Engineer: A tryptophan on a strand near the N-terminus stands out at this site on the target, a BrnT family toxin. What can a nanobody make of it?
The target sequence is MEYEWDEAKRLSNIEKHRVDLLDALLMFESWVFTELDDRFDYGEARFRSTGMVDGVCYVLIHAERDGRKRLISAWRGGRRDQRKYQAGYARRDQSDER
The starting nanobody is QVQLVESGGGLVQPRGSLRLSCAASGFIFDRWIVSWYRQAPGKEREMVSTIFEAFGIINYSDSVKGRFTISRDNAKNTVYLHMNSLKPEDTAVYYCNAKRGLDSPWGQGTQVTVSS

Folding the sequences together gives this model.
């Protein structure tokens, strides 16, 4: 997996949301809840991932194409995001019963 | 607590080379984001290069691509910036930053001066 981002957007994301896009990547070391980010067609699939880093919930918008993950924006998940994550986490093995 | 010390700066002629070192006094794990920044007099600090080894990330600003190389020696707990084909506009104080969540120590900086 290759990663890419716009450095100016990384800095603005820190200023606006107090979250570094690169710190948000740590969520992928654990289970993440991922869904399609579906409001626009940019010629690429865009995703919204919700995950945990050191007990803190983050949301990351990313696009994936040709083995690349482009980091678009990230912020701390609110209560709704945390509940969605916890519900998905509690059921993560039910669809894969083995 | 991680403390960072930069070294390797100096005065160099155009097209010359330097290697900067960022030595950590604490242990820097592959999950730390390590970056070189620079700040010329009267200008804002700008990112030069970033390494995030846990994800195989190495990135460069457009102004240094093809001329600078970042590398990490985990055994020495040190990150390097190899600077080649130096230009007068590369003149700045170069800072090392290591970041893990809220923990984001900076080094004191090392001066690089490329004669015009």
């Amino acid at each position: 997996m290759e990663y890419e981002w716009d450095e100016a957007k990384r800095l603005s994301n820190i200023e606006k949301h107090r979250v570094d896009l690169l710190d948000a990547l740590l969520m992928f070391e654990s289970w993440v809840f991922t869904e399609l980010d579906d409001r626009f067609d940019y010629g690429e699939a865009r995703f919204r991932s919700t995950g945990m880093v050191d007990g803190v919930c983050y949301v990351l918008i990313h696009a994936e194409r040709d083995g690349r993950k482009r980091l678009i924006s990230a912020w701390r998940g609110g209560r709704r995001d945390q509940r969605k994550y916890q519900a998905g986490y509690a059921r993560r093995d039910q669809s894969d019963e083995r | 607590q991680v403390q960072l010390v930069e070294s390797g700066g100096g005065l160099v002629q155009p097209r010359g080379s330097l290697r900067l070192s960022c030595a950590a006094s604490g242990f820097i794990f592959d999950r730390w984001i390590v970056s070189w920044y620079r700040q010329a007099p009267g200008k804002e600090r700008e990112m030069v290069s970033t390494i995030f080894e846990a994800f195989g990330i190495i990135n460069y600003s457009d102004s240094v691509k093809g001329r600078f190389t970042i590398s990490r020696d985990n055994a020495k707990n040190t990150v390097y910036l190899h600077m080649n084909s130096l230009k007068p506009e590369d003149t700045a104080v170069y800072y090392c930053n290591a970041k893990r969540g809220l923990d984001s120590p900076w080094g004191q900086g090392t001066q690089v001066t490329v004669s015009s």

Analyst: That tryptophan, W5, and nearby Y3 meet the binder's CDR2. Target L22, L25 and L26 form a greasy helical patch, with acidic D23, E29 and D54 within reach. Numbering is sequential along each chain, not by an antibody scheme. Every complex here is modeled, so all binding outcomes are predictions rather than measurements. Each mutant is compared with the baseline, the best design so far.

Engineer: Take R31H, F52H, N59L and R100K. Binder R31 and R100 form salt bridges with target E29 and D54, F52 covers the leucine patch, and N59 touches target W5.

Analyst: Predicted binding is greatly reduced, and no reliable complex emerges. Histidine may replace both a charge and a greasy ring poorly, but these changes can't be separated.

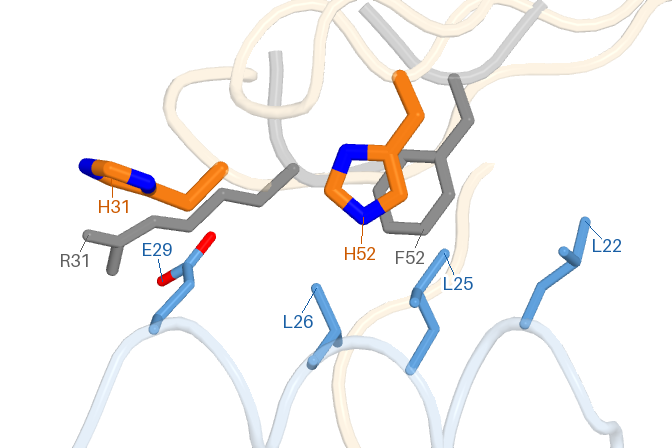
F52H and R31H near target L22, L25, L26 and E29, with old side chains gray, new ones orange and target residues blue. These views use one predicted model apiece and draw its polar contacts as dashes; only those that persist from model to model count as bonds in the text.

Engineer: What about I57A with G101L? Binder I57 rests against target Y3 and W5, while G101 only grazes target D23.

Analyst: The pair is predicted to boost binding and becomes the baseline. Binder A57 keeps the tryptophan contact, which T50 joins, and N59 hydrogen-bonds to that residue's backbone. Binder L101 lies against target D23 and hydrogen-bonds to it through its own backbone. Leucine plausibly fills space glycine leaves empty, though neither change is isolated.

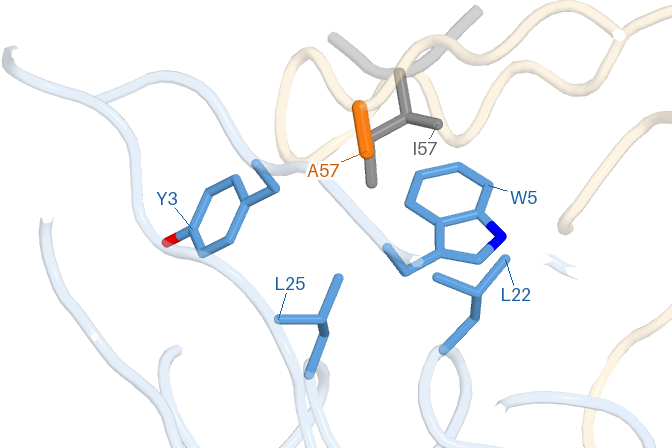
I57A beside target Y3, W5, L22 and L25.

Engineer: And A54K, where the binder's alanine has no lasting contact?

Analyst: Predicted affinity is higher, so the lysine is carried forward. It forms a salt bridge with target E29, while binder F55 leaves that glutamate. A long, positive side chain reaching an acid is the likely benefit.

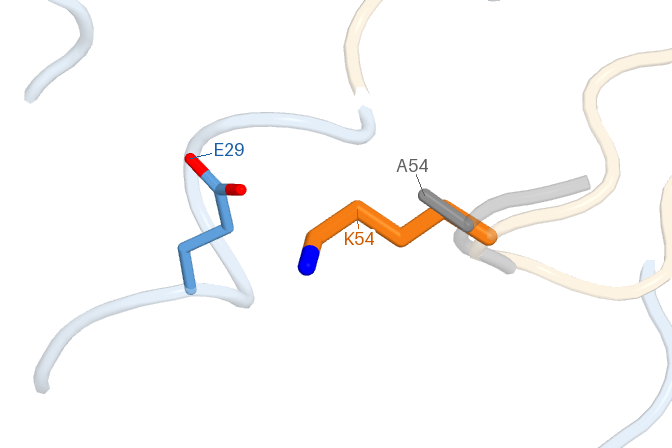
A54K with target E29.

Engineer: How does F55L fare? The binder's ring touches target Y3, L25 and L26.

Analyst: It is disfavored by the calculation. Leucine trades target L26 for F28, binder R31 loses its bridge to target E29, and binder F52 leaves target L22. The smaller side chain may fit less well among these particular neighbors.

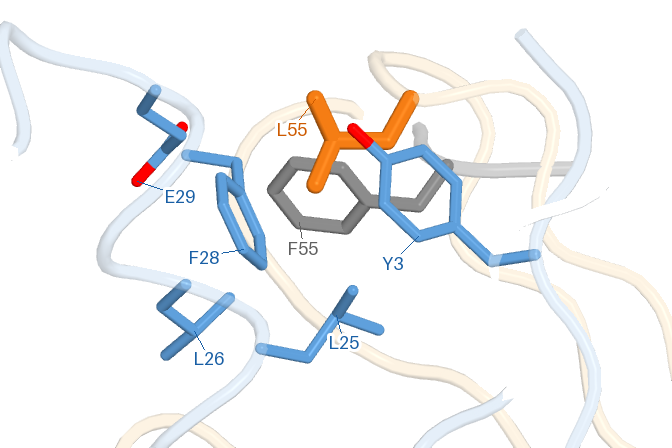
F55L among target Y3, L25, L26, F28 and E29.

Engineer: Consider R31N, F52L and I58K. Binder R31 now bridges target E29 and D54, F52 covers the leucine patch, and I58 skims target Y3 and W5.

Analyst: Predicted binding is reduced. Binder N31 has neither bridge, L52 misses target L25, and K58 stays marginal. Binder L101 also loses its hydrogen bond. Any of these losses could contribute.

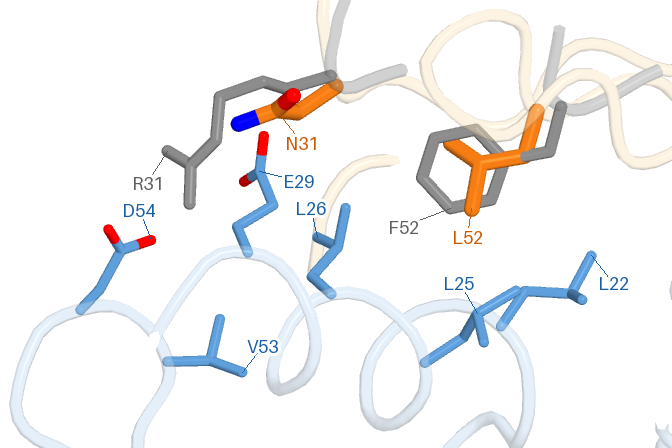
F52L and R31N near target L22, L25, L26, E29 and D54.

Engineer: Suppose F55L comes with W32Y and A57V. Binder W32 has no steady contact, F55 meets target Y3, L25 and L26, and A57 meets target Y3 and W5.

Analyst: The calculation favors this mutant, making it the baseline. The pose shifts: binder V57 adds target L25, L55 touches target Y3, L25, F28 and E29, and framework Y37 hydrogen-bonds to target R10. Binder Y32 stays off the interface, and R31 again loses its bridge to target E29. Since F55L alone is disfavored, its company matters; perhaps valine supplies packing that complements the leucine.

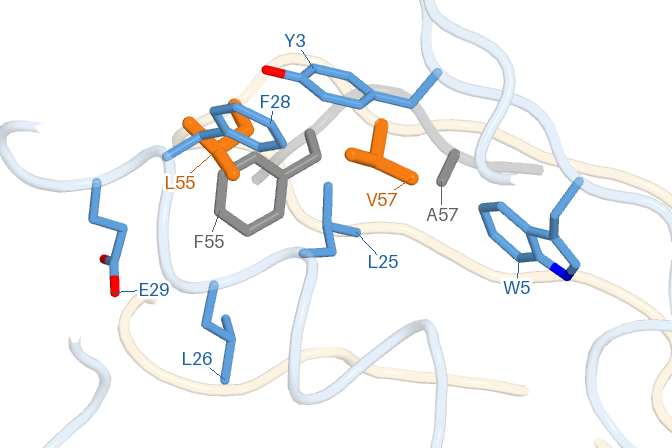
F55L and A57V with target Y3, W5, L25, F28 and E29.

Engineer: What does F52I do? That binder ring now contacts target L26 and E29.

Analyst: Predicted binding is essentially unchanged, and the baseline stays. Isoleucine holds only target L26, which binder L55 also picks up while leaving target Y3. The ring seems dispensable in this pose.

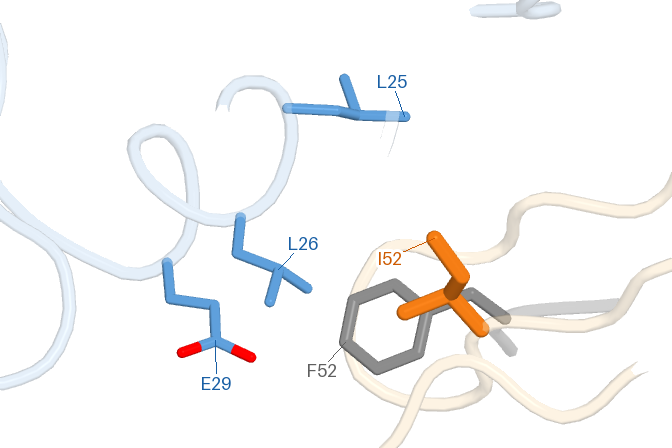
F52I near target L25, L26 and E29.

Engineer: Take T50S, F52S, L55A and K99R. Binder T50 touches target W5, F52 and L55 lie along the helix, and K99 bridges target D20 and D23.

Analyst: Predicted affinity is far lower, with no trustworthy pose. Shrinking three side chains probably removes too much nonpolar surface, though the arginine could also contribute.

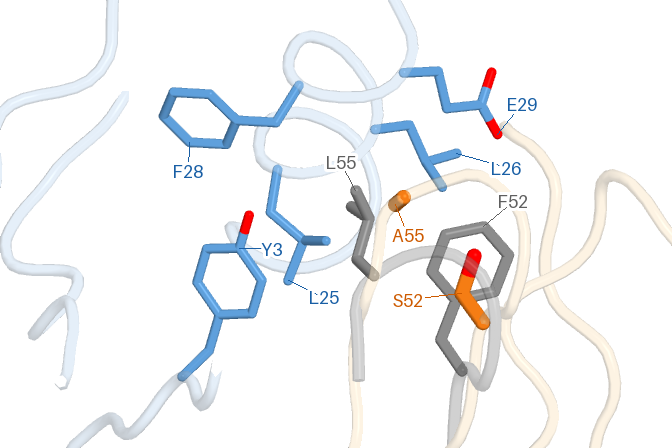
L55A and F52S by target Y3, L25, L26, F28 and E29.

Engineer: And L55D, R100K and L101R? Binder L55 meets target Y3, L25, F28 and E29. R100 bridges target E29 and D54, and L101 contacts target D23, V53, D54 and Y58.

Analyst: They are predicted to diminish binding sharply, and the placement is uncertain. Both leucines give way to charges on partly greasy surfaces, likely a costly exchange, and aspartate may also repel target E29.

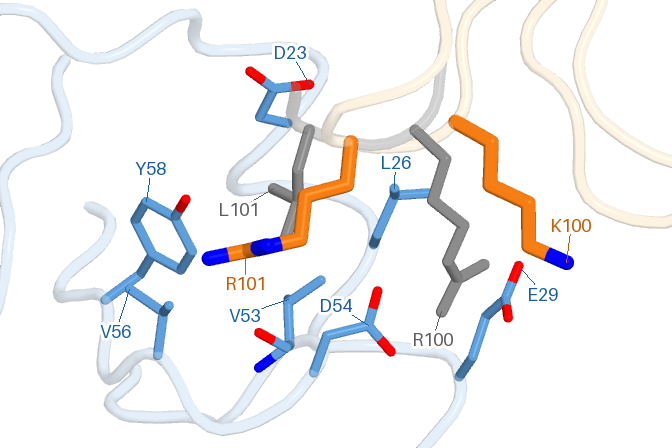
L101R and R100K near target D23, E29, V53, D54 and Y58.

Engineer: What if F52I joins F29L, D30S and S104N? Binder F52 touches target L26 and E29; the other three have no steady contacts.

Analyst: Predicted binding is improved, and all four enter the baseline. Binder I52 only brushes target L25 and L26, and the other new residues stay clear. Binder L101 swaps target D54 for V56, while L55 and V57 lose target Y3 and L25 respectively. These contacts don't explain the gain. F52I alone is neutral, so the other changes may act indirectly.

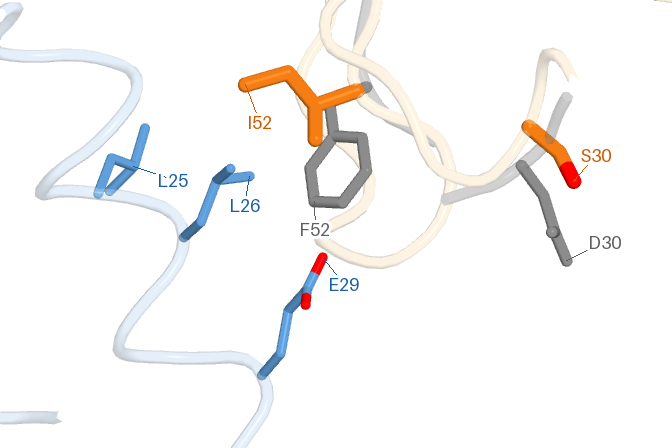
F52I and D30S with target L25, L26 and E29.

Engineer: Consider L55F, V57S and L101M. Binder L55 touches target L25, F28 and E29, V57 touches target Y3 and W5, and L101 touches target D23, V53 and V56.

Analyst: The calculation strongly disfavors them. Binder F55 reaches target Y3 and L26, S57 hydrogen-bonds to target Y3's backbone but leaves W5, and M101 trades target V56 for Y58. Binder I33 also loses target L26. The new contacts apparently fail to compensate, with no clear culprit.

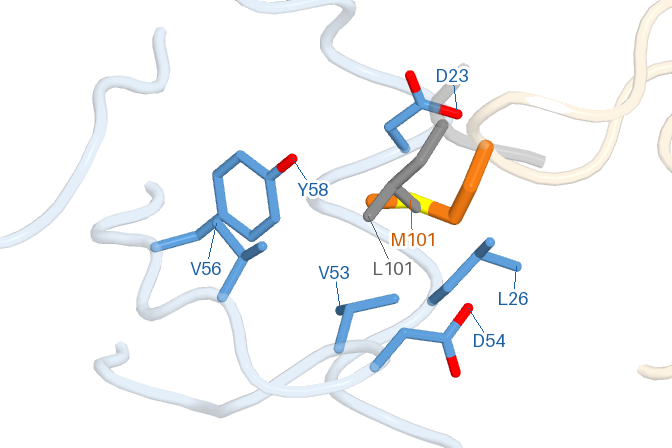
L101M among target D23, V53, V56 and Y58.

Engineer: How about L55Q, R100S and L101V? The binder's leucines hold those same patches, and R100 touches target L26 while bridging E29 and D54.

Analyst: Predicted binding is much reduced, and no dependable arrangement appears. Serine cannot form salt bridges, glutamine is polar and valine is shorter, so each could hurt.

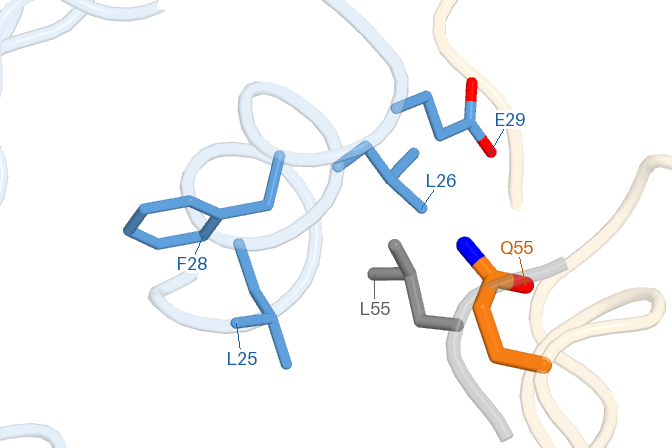
L55Q laid onto the baseline's pose, beside target L25, L26, F28 and E29.

Engineer: Take T50I, L55F, V57Y and R100K. Binder T50 and V57 meet target W5, L55 meets the helix, and R100 pairs with both acids.

Analyst: Predicted affinity falls steeply, without a credible pose. Three larger side chains may crowd CDR2, and lysine keeps arginine's charge but lacks its broad hydrogen-bonding tip.

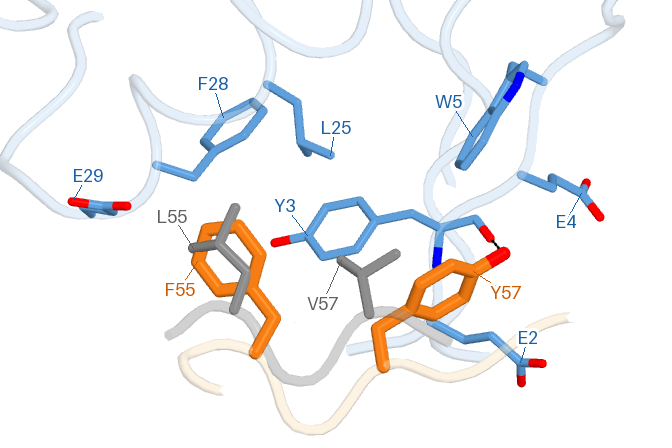
L55F and V57Y near target Y3, W5, L25, F28 and E29.

Engineer: And I52T, R100L and L101I? Binder I52 skims target L25 and L26, R100 bridges target E29 and D54, and L101 hydrogen-bonds to target D23.

Analyst: This set is predicted to diminish binding greatly. All three new residues make only glancing contact, so those bridges and the hydrogen bond vanish. Binder I58 settles against target Y3 and W5, but M47 leaves target E7 and T50 leaves target W5. Losing the CDR3 grip seems a likely cause.

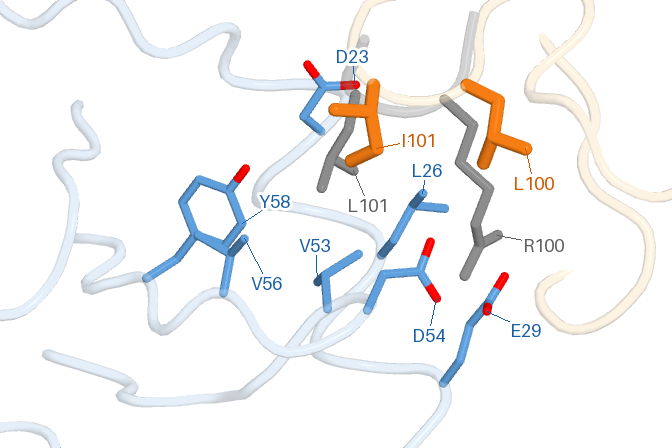
L101I and R100L around target D23, E29, V53, D54 and Y58.

Engineer: What about N59I alone? The binder's asparagine sits against target W5.

Analyst: Predicted affinity is much lower. Isoleucine touches both target Y3 and W5, while binder M47 loses target E7. The contacts hardly explain so large a drop. Since the mutant carrying N59L is also disfavored, bulky aliphatic groups may suit this strand edge poorly.

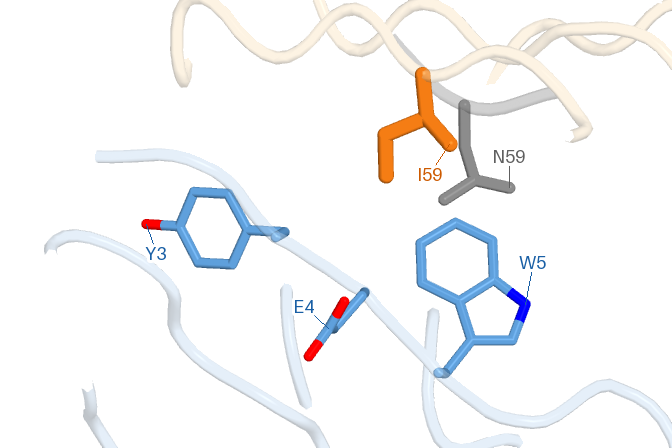
N59I beside target Y3, E4 and W5.

Engineer: Consider I52F, L55M, R100L and L101F. Binder I52 and L55 face the helix, R100 bridges the acids, and L101 meets target D23, V53 and V56.

Analyst: They are heavily disfavored by the calculation, and the pose is unresolved. Again the arginine's charge is gone, and a ring may be too bulky at binder position 101.

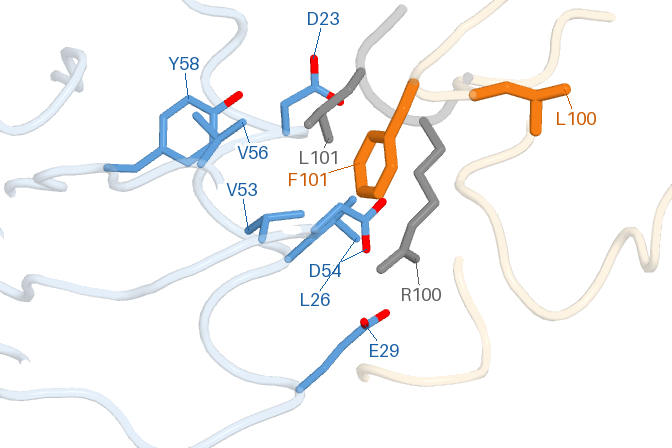
L101F and R100L laid onto the baseline's pose, near target D23, E29, V53, D54 and V56.

Engineer: How do I33P, L55I and V57I fare? Binder I33 contacts target L22 and L26, L55 the helix, and V57 the aromatic pair.

Analyst: Predicted binding drops sharply, with no convincing placement. Proline may distort the binder's backbone, and the isoleucines alter shape even though they stay greasy.

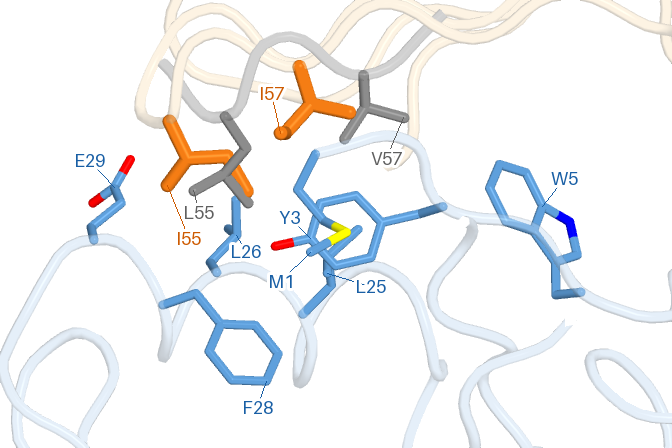
L55I and V57I near target Y3, W5, L25, F28 and E29.

Engineer: And I33L, V57I and R100N? Binder I33 and V57 have those same partners, and R100 bridges target E29 and D54.

Analyst: The calculation strongly disfavors this mutant and gives no reliable complex. Short, neutral asparagine is a plausible cause, although R100 is never changed alone.

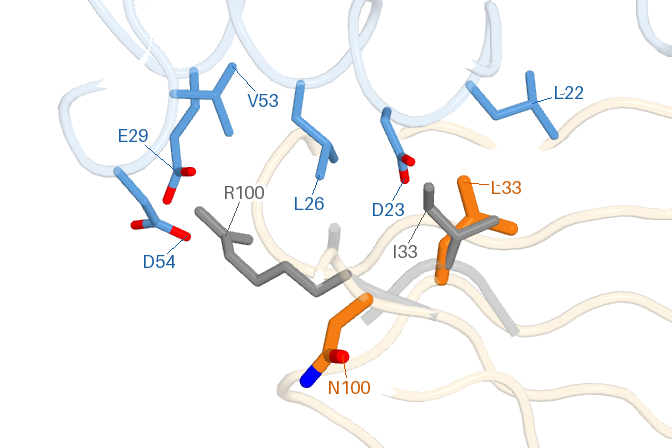
R100N and I33L by target L22, L26, E29 and D54.

Engineer: Take I33Y, T50W and K54N. Binder I33 touches target L22 and L26, T50 touches target W5, and K54 touches target E29.

Analyst: Predicted binding is greatly reduced, with the pose in doubt. The large rings may not fit, and asparagine removes a positive charge beside an acid.

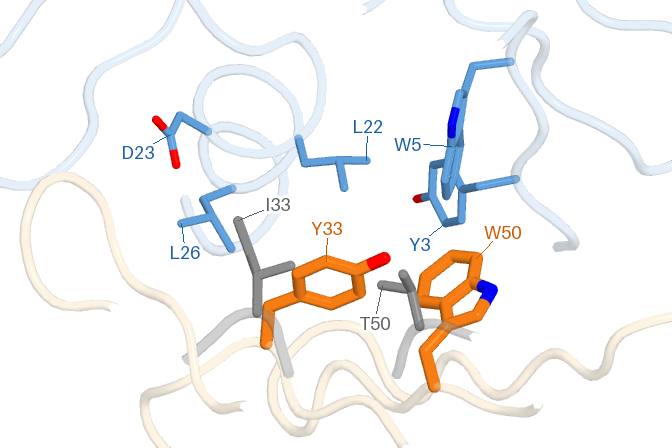
I33Y and T50W near target W5, L22 and L26.

Engineer: Which design comes out best?

Analyst: The baseline carrying F29L, D30S, W32Y, F52I, A54K, F55L, I57V, G101L and S104N. Its predicted binding is far better than the start's, and its interface is modeled with confidence.
Its sequence is QVQLVESGGGLVQPRGSLRLSCAASGFILSRYIVSWYRQAPGKEREMVSTIIEKLGVINYSDSVKGRFTISRDNAKNTVYLHMNSLKPEDTAVYYCNAKRLLDNPWGQGTQVTVSS

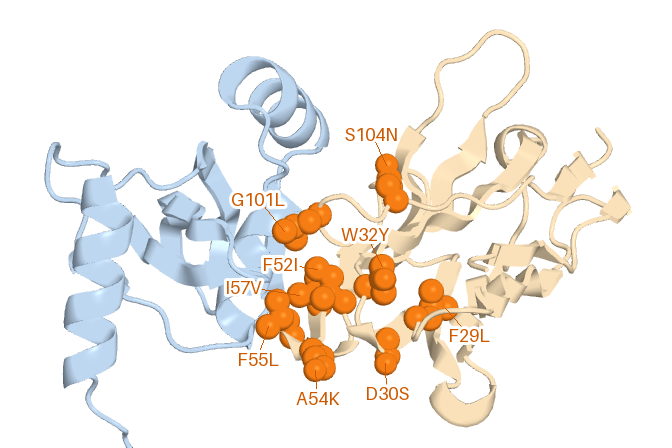
The final complex, target pale blue and binder pale orange, with side chains that differ from the start as orange spheres.

Engineer: So what does this target want?

Analyst: The predictions favor modestly sized side chains around target W5, namely binder T50, V57 and N59, with framework M47 against target E7. On the helix they favor aliphatic ones: binder I33 against target L22 and L26, and binder L55, alongside V57, against target L25 and F28. Binder position 52 needs no ring in this pose.

They also favor positive charge facing the acids: binder K54 by target E29, K99 bridging target D20 and D23, and R100 bridging target E29 and D54. Binder L101 covers target V53 and V56 while its backbone bonds to target D23.

They argue against isoleucine at binder position 59 and, less certainly because those changes come in groups, against replacing R100 or L101, putting polar groups at position 55, or forcing large rings into positions 33, 50 and 57.